# Editing a minibinder against a DUF6883 protein

The target is a DUF6883 domain-containing protein from Methylobacteriaceae.

Target sequence: MSAFGGYGPLRVPSDKIVKYLLNVDHPKGGPKARFFLSFGFDPDRPGIMADALLGHFILNPGTLVPATQGALERMVIEGPLMSPDDRNPQVRSVWQREDDGTAWRLITAVPRAMMR

Starting minibinder: MSEKLKKLKEEAEKIRAEADQKPIFEISSEALDFAKEVAKDISAGAKKSKEALEKAVEGAYEKAQKIKDKKFKKDLKRLIVYFFALLIKLLQ

Predicted starting complex, target first:
Amino acid sequence: MSAFGGYGPLRVPSDKIVKYLLNVDHPKGGPKARFFLSFGFDPDRPGIMADALLGHFILNPGTLVPATQGALERMVIEGPLMSPDDRNPQVRSVWQREDDGTAWRLITAVPRAMMR
Amino acid sequence: MSEKLKKLKEEAEKIRAEADQKPIFEISSEALDFAKEVAKDISAGAKKSKEALEKAVEGAYEKAQKIKDKKFKKDLKRLIVYFFALLIKLLQ
Repeated sequence: MSAFGGYGPLRVPSDKIVKYLLNVDHPKGGPKARFFLSFGFDPDRPGIMADALLGHFILNPGTLVPATQGALERMVIEGPLMSPDDRNPQVRSVWQREDDGTAWRLITAVPRAMMR
Repeated sequence: MSEKLKKLKEEAEKIRAEADQKPIFEISSEALDFAKEVAKDISAGAKKSKEALEKAVEGAYEKAQKIKDKKFKKDLKRLIVYFFALLIKLLQ
């Protein structure tokens, strides 16, 4: 039985991809960007990574993190991120409920290999 | 069947190329719910055979063509092609 009712819409800002996830010059994100680029993602084609992240949400189990003071609800997705080179690294994507209460916005994606 | 899937792939690439120019990539709640059901059907078909996989994708595409909401239809076509491309690789 599907438990997917009430999820979405999903939103992935292009700047999250271009200026952070695939930006090797980002102060905090540079190492992650080098990782993602090595799997074939392309900052000139952000839709490729956006579709992979949308698919990551759809295809993998998620854990709901309830809202707290000052922080909206989050969804944490863990599983393979389907990459252009088919190596499909294990990734955690984190999504946050938007202020309108209806959408999930991508906050970050972190390769498992780079987690503590 | 193969020709239908080639045309679907071409259409999806046009949709993705257009989306590359937008400030946000978005999938509606309705498209997401439908895509999750489609993913189940496609996964079940892929476990059986390449032919069953192709029939599942064709069926999902036909359902998508009946959708009147232009945004929903567009979002769904993109996701169906993404799932299909992924699962064809798994059948190799």

All structures and outcomes described here are unverified predictions from a structural model.

## The binder's helices and strand

Following the first edit, D to I at position 75 in helix 4, the target was predicted to be bound better than by the starting design. Neither side chain touched the target steadily. Elsewhere, binder K36 gained a hydrogen bond to the target F57 backbone, while binder R16 lost its salt bridge to target D51. The contacts did not explain the improvement. This variant became the incumbent, the best design so far and the base for further edits.

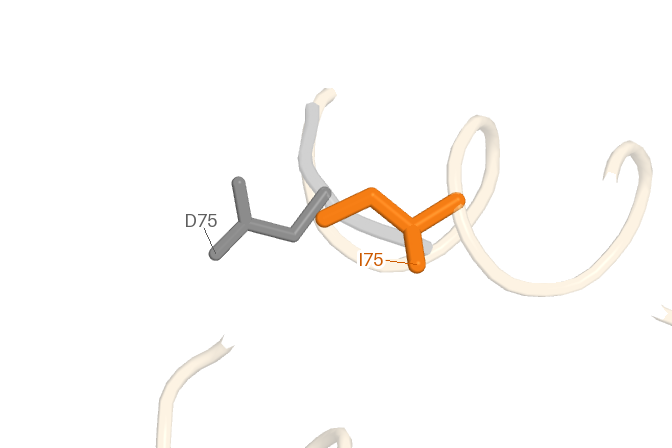
D to I at position 75, with the old side chain gray and the new one orange; target residues, blue in close-ups, are too distant to appear. Only one of the repeated predictions is pictured each time, with dashes for its possible hydrogen bonds; the description keeps to bonds found in a majority of the models.

For A to K at position 17 in helix 1, with S to A at position 29 in helix 2, the prediction was weaker binding than the incumbent's. Position 17 made no steady contact either way. Binder S29 had rested against target G8 and P9, whereas alanine reached only G8. That loss may have mattered, but the edits were not separated. Both were dropped.

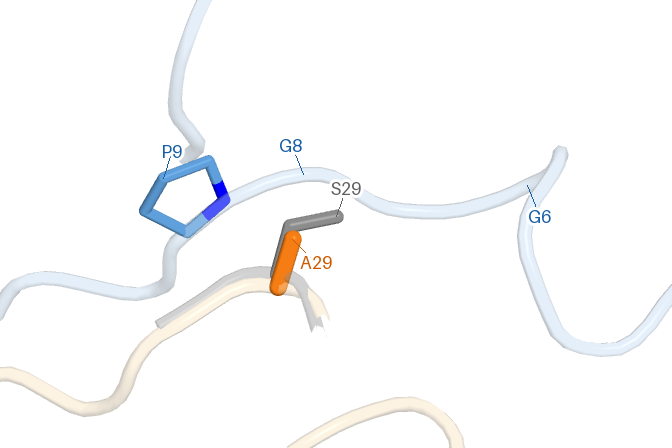
S to A at position 29, beside target G6, G8 and P9.

The variant combining I to T at position 24 in the strand with L to F at position 87 in helix 4 far outperformed the incumbent in predicted binding, and replaced it. The binder shifted on the target. Binder I24 had only grazed target A50, D51 and L54, whereas T24 hydrogen-bonded to the target V12 backbone. Binder R16 recovered its salt bridge to target D51, and position 87 had no steady contact before or after. With paired edits and a new pose, neither edit could claim the gain.

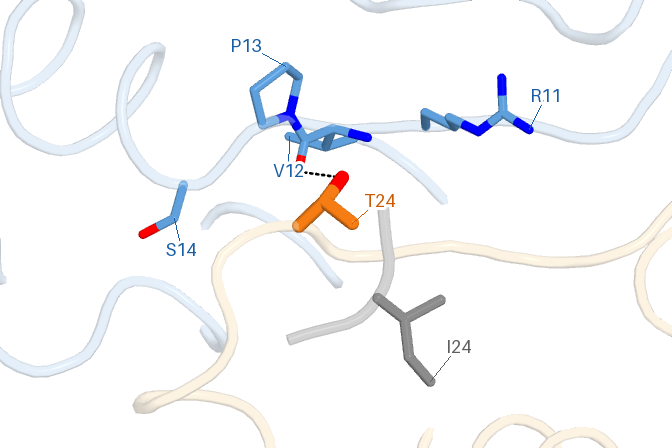
I to T at position 24, with the old binder laid onto the new pose, near target R11, V12, P13 and S14.

Modelled binding under E to K at position 26, in the strand, was severely impaired. Lysine still lay against target R11, but replaced glutamate's salt bridge with a pairing of positive charges, a likely cause of the decline. Binder T24 and S29 also lost hydrogen bonds to the target backbone. The incumbent kept E26.

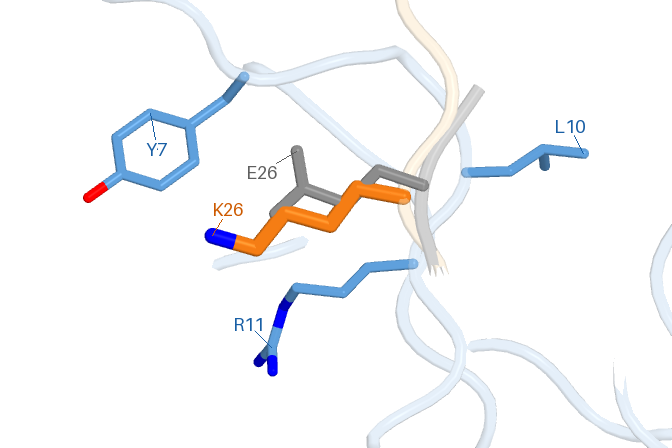
E to K at position 26, near target Y7, L10 and R11.

## Helices 2 and 4

The next variant changed R to K at position 78 in helix 4, and the computed verdict was neutral for binding. Both side chains formed a salt bridge with target D51, suggesting that either positive group could serve. The incumbent stayed.

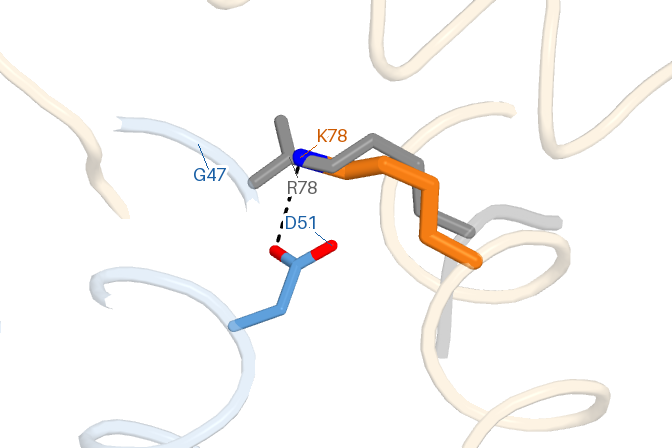
R to K at position 78, near target G47 and D51.

With M in place of F at position 83, also in helix 4, the complex was predicted to hold far less tightly than the incumbent's. The phenyl ring had covered target I58 and L59, but methionine reached only L59. A slender, flexible chain was probably a poor substitute for a broad ring on this hydrophobic patch. The edit was discarded.

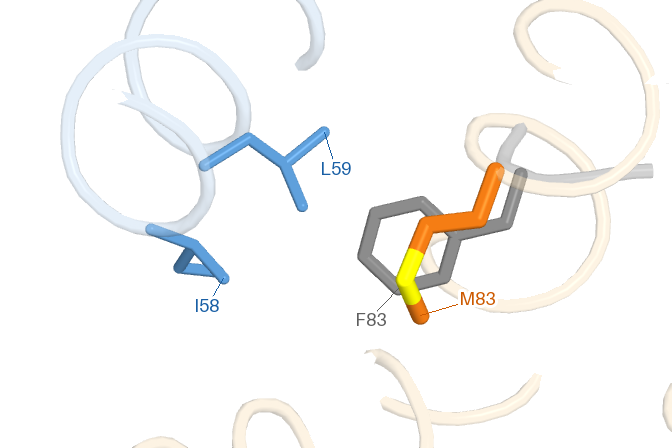
F to M at position 83, beside target I58 and L59.

After K to R at position 40 in helix 2, the target was expected to be bound about as well as before. Lysine had touched target M1, while arginine found no steady partner, so that contact seemed dispensable. The incumbent was retained.

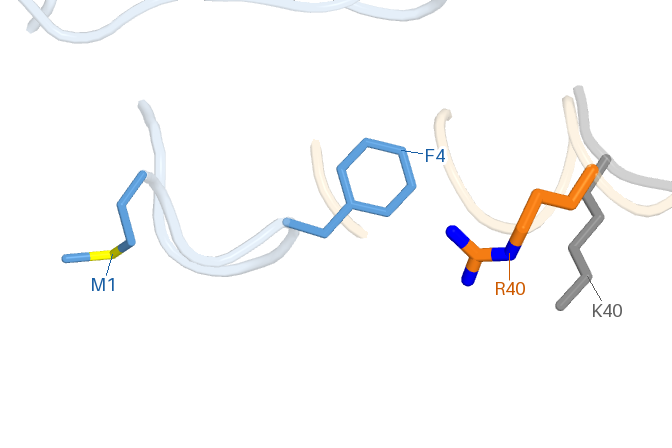
K to R at position 40, near target M1 and F4.

For L to I at position 79 in helix 4, the model pointed to weakened binding. Leucine had merely brushed target I58, and isoleucine settled against target L54. However, binder R16 lost its packing on target G47, and binder S29 its packing on target G8. Branching nearer the backbone may have nudged the fit, though the contacts gave no clear cause. L79 remained.

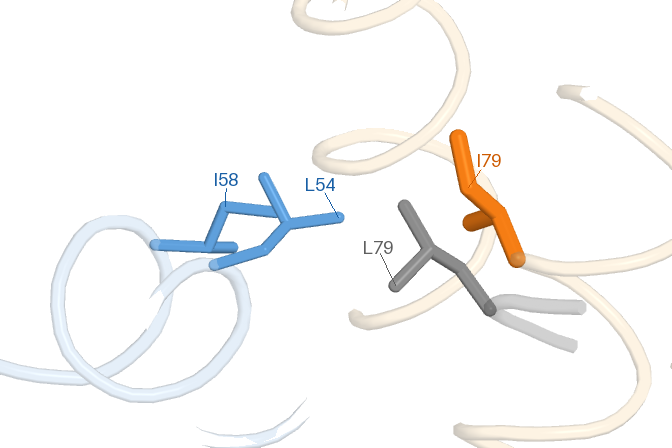
L to I at position 79, near target L54 and I58.

## The strand and helix 1

The variant with E to L at position 26 fell far short of the incumbent in predicted binding and was set aside. Leucine preserved the packing against target R11 but could form no salt bridge. Since a neutral side chain had now fared badly as well as a positive one, repulsion alone was an insufficient explanation: the negative charge itself appeared valuable.

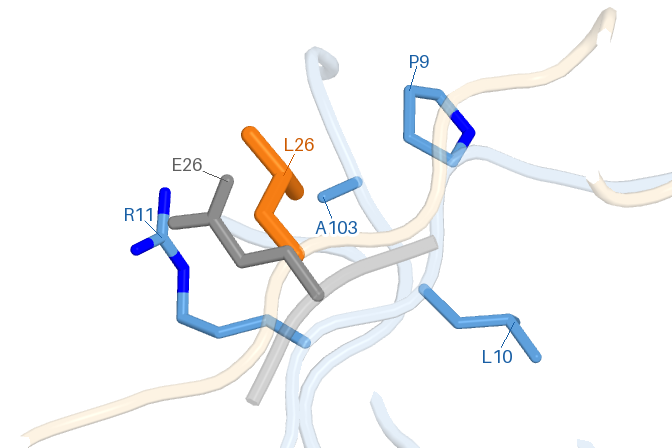
E to L at position 26, near target P9, L10, R11 and A103.

Computed binding under T to V at position 24 was essentially preserved. Valine, shaped like threonine but lacking its hydroxyl, gave up the hydrogen bond to target V12 and leaned on target R11 and P13 instead. That bond was evidently replaceable, and either small branched residue seemed to fit. The incumbent kept T24.

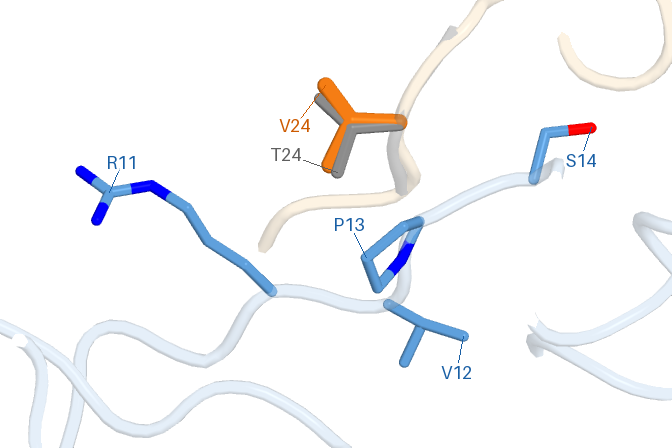
T to V at position 24, beside target R11, V12, P13 and S14.

Another variant paired A to K at position 17 with F to H at position 25, and the computed verdict was stabilizing for binding. Position 17 hardly reached target R45 in either form. Binder F25 had packed against target V12, S14, P46, G47 and A50. Histidine kept the backbone pairing with target V12 and the contact with A50, and added a hydrogen bond to target S14, which the backbone of binder K22 now also engaged. A polar ring plausibly suited this partly polar site, although neither edit was tested alone. Both entered the incumbent.

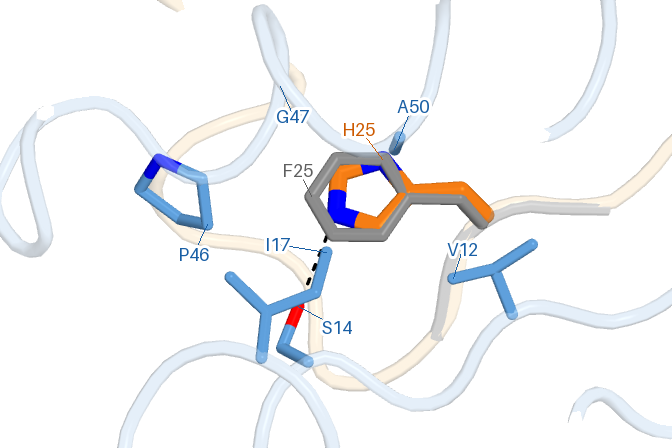
F to H at position 25, among target V12, S14, P46, G47 and A50.

## Helix 4 and the wider interface

The complex carrying F to H at position 83 was predicted to be far less tight than the incumbent's. The model could not place this binder reliably, so its contacts were unknown. A smaller, polar ring presumably offered little to the nonpolar target I58 and L59 that phenylalanine had covered. F83 stayed.

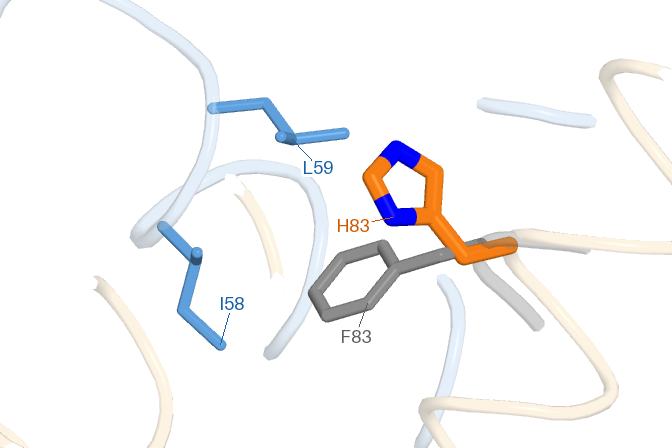
F to H at position 83, with the variant laid onto the earlier pose, beside target I58 and L59.

Following Y to V at position 82 in helix 4, the target was predicted to be bound better, and the variant became the incumbent. Tyrosine had touched target D51, A52, G55 and M82; valine kept only D51 and M82. Binder R16, K17 and L86 gained packing on target D51, R45 and N88, respectively, while binder K89 lost its salt bridge to target D86. Removing bulk may have let the surrounding surfaces settle together.

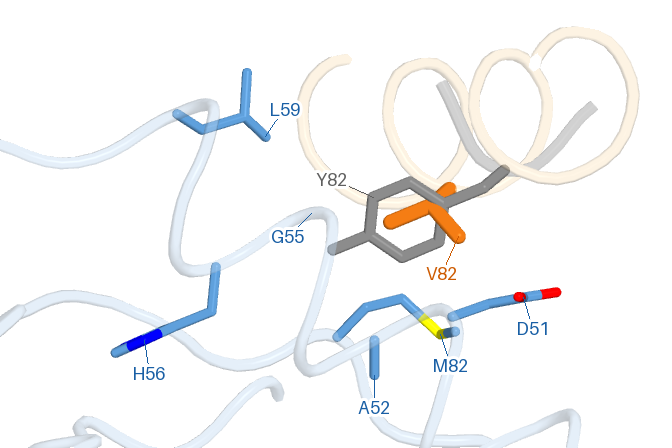
Y to V at position 82, near target D51, A52, G55 and M82.

For I to L at position 27 in the strand, together with F to N at position 83, the prediction was greatly weakened binding. Binder L27 retained the backbone pairing and packing with target L10 and also reached target I58. Small, polar N83 held no steady contact, abandoning target I58 and L59. Earlier results made position 83 the likelier cause, though L27 was not tested separately. Neither edit was kept.

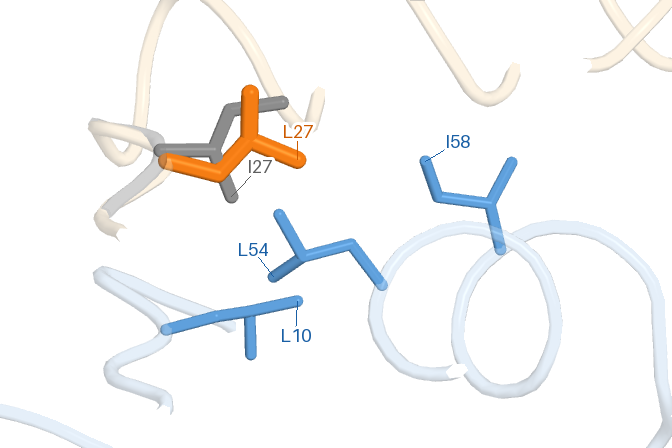
I to L at position 27, near target L10, L54 and I58.

The variant with K to A at position 89, late in helix 4, roughly matched the incumbent in modelled binding. Lysine had rested on target D86, whereas alanine only skimmed target D86 and N88. The long side chain apparently contributed little, and the incumbent stood.

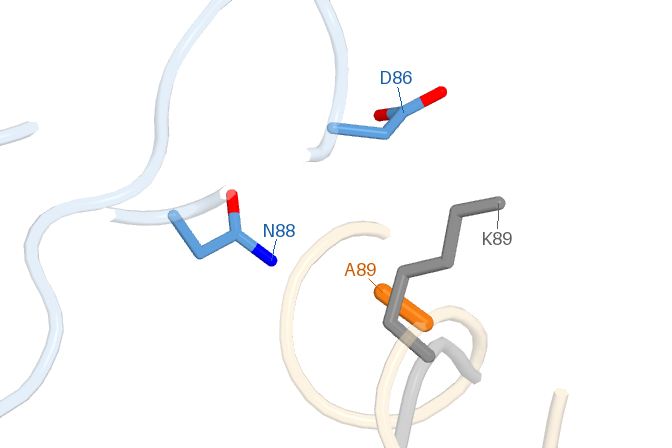
K to A at position 89, near target D86 and N88.

Predicted binding under D to E at position 20 in helix 1, combined with F to Y at position 83, was severely impaired, and no reliable pose emerged. Binder D20 had formed a salt bridge with target R45 and a hydrogen bond to the target G47 backbone. Longer glutamate might have upset that geometry, or tyrosine's hydroxyl might have suited the hydrophobic patch poorly. Both edits were dropped, their effects unresolved.

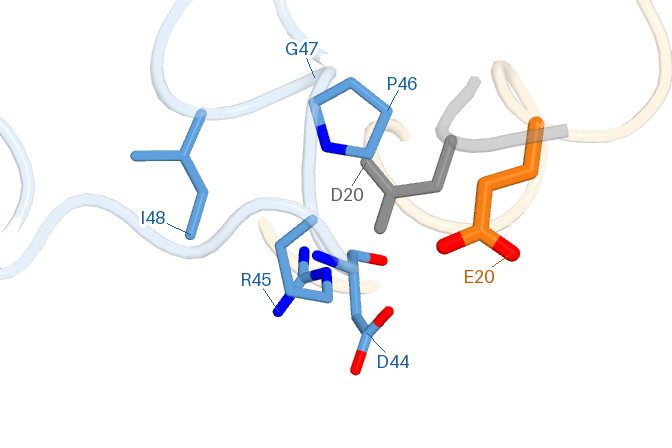
D to E at position 20, with the variant laid onto the earlier pose, near target R45, P46 and G47.

## The whole interface

The best design carried binder K17, T24, H25, I75, V82 and F87, and was predicted to bind far better than the starting design, with a confidently modelled interface.

Final minibinder: MSEKLKKLKEEAEKIRKEADQKPTHEISSEALDFAKEVAKDISAGAKKSKEALEKAVEGAYEKAQKIKDKKFKKILKRLIVVFFALFIKLLQ

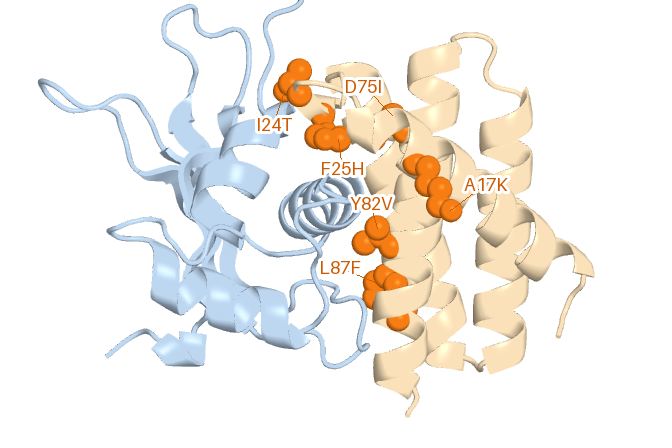
The final complex, with the target pale blue, the binder pale orange and the changed side chains as orange spheres.

The predictions favored a binder strand paired with target L10 and V12, with a negative side chain at position 26 facing target R11. A small branched residue suited position 24, and histidine at 25 could hydrogen-bond to target S14. In helix 1, binder E13 and D20 met target R45, while binder R16 shared target D51 with a positive residue at position 78.

In helix 4, the model favored phenylalanine at 83 over target I58 and L59, compact valine at 82, and leucine rather than isoleucine at 79. Binder F87 ended up against target L59, and I75 helped for unexplained reasons. Positions 40 and 89 tolerated the edits tried. Above all, the predictions argued against removing the negative charge at position 26 or replacing F83 with a slimmer or more polar side chain.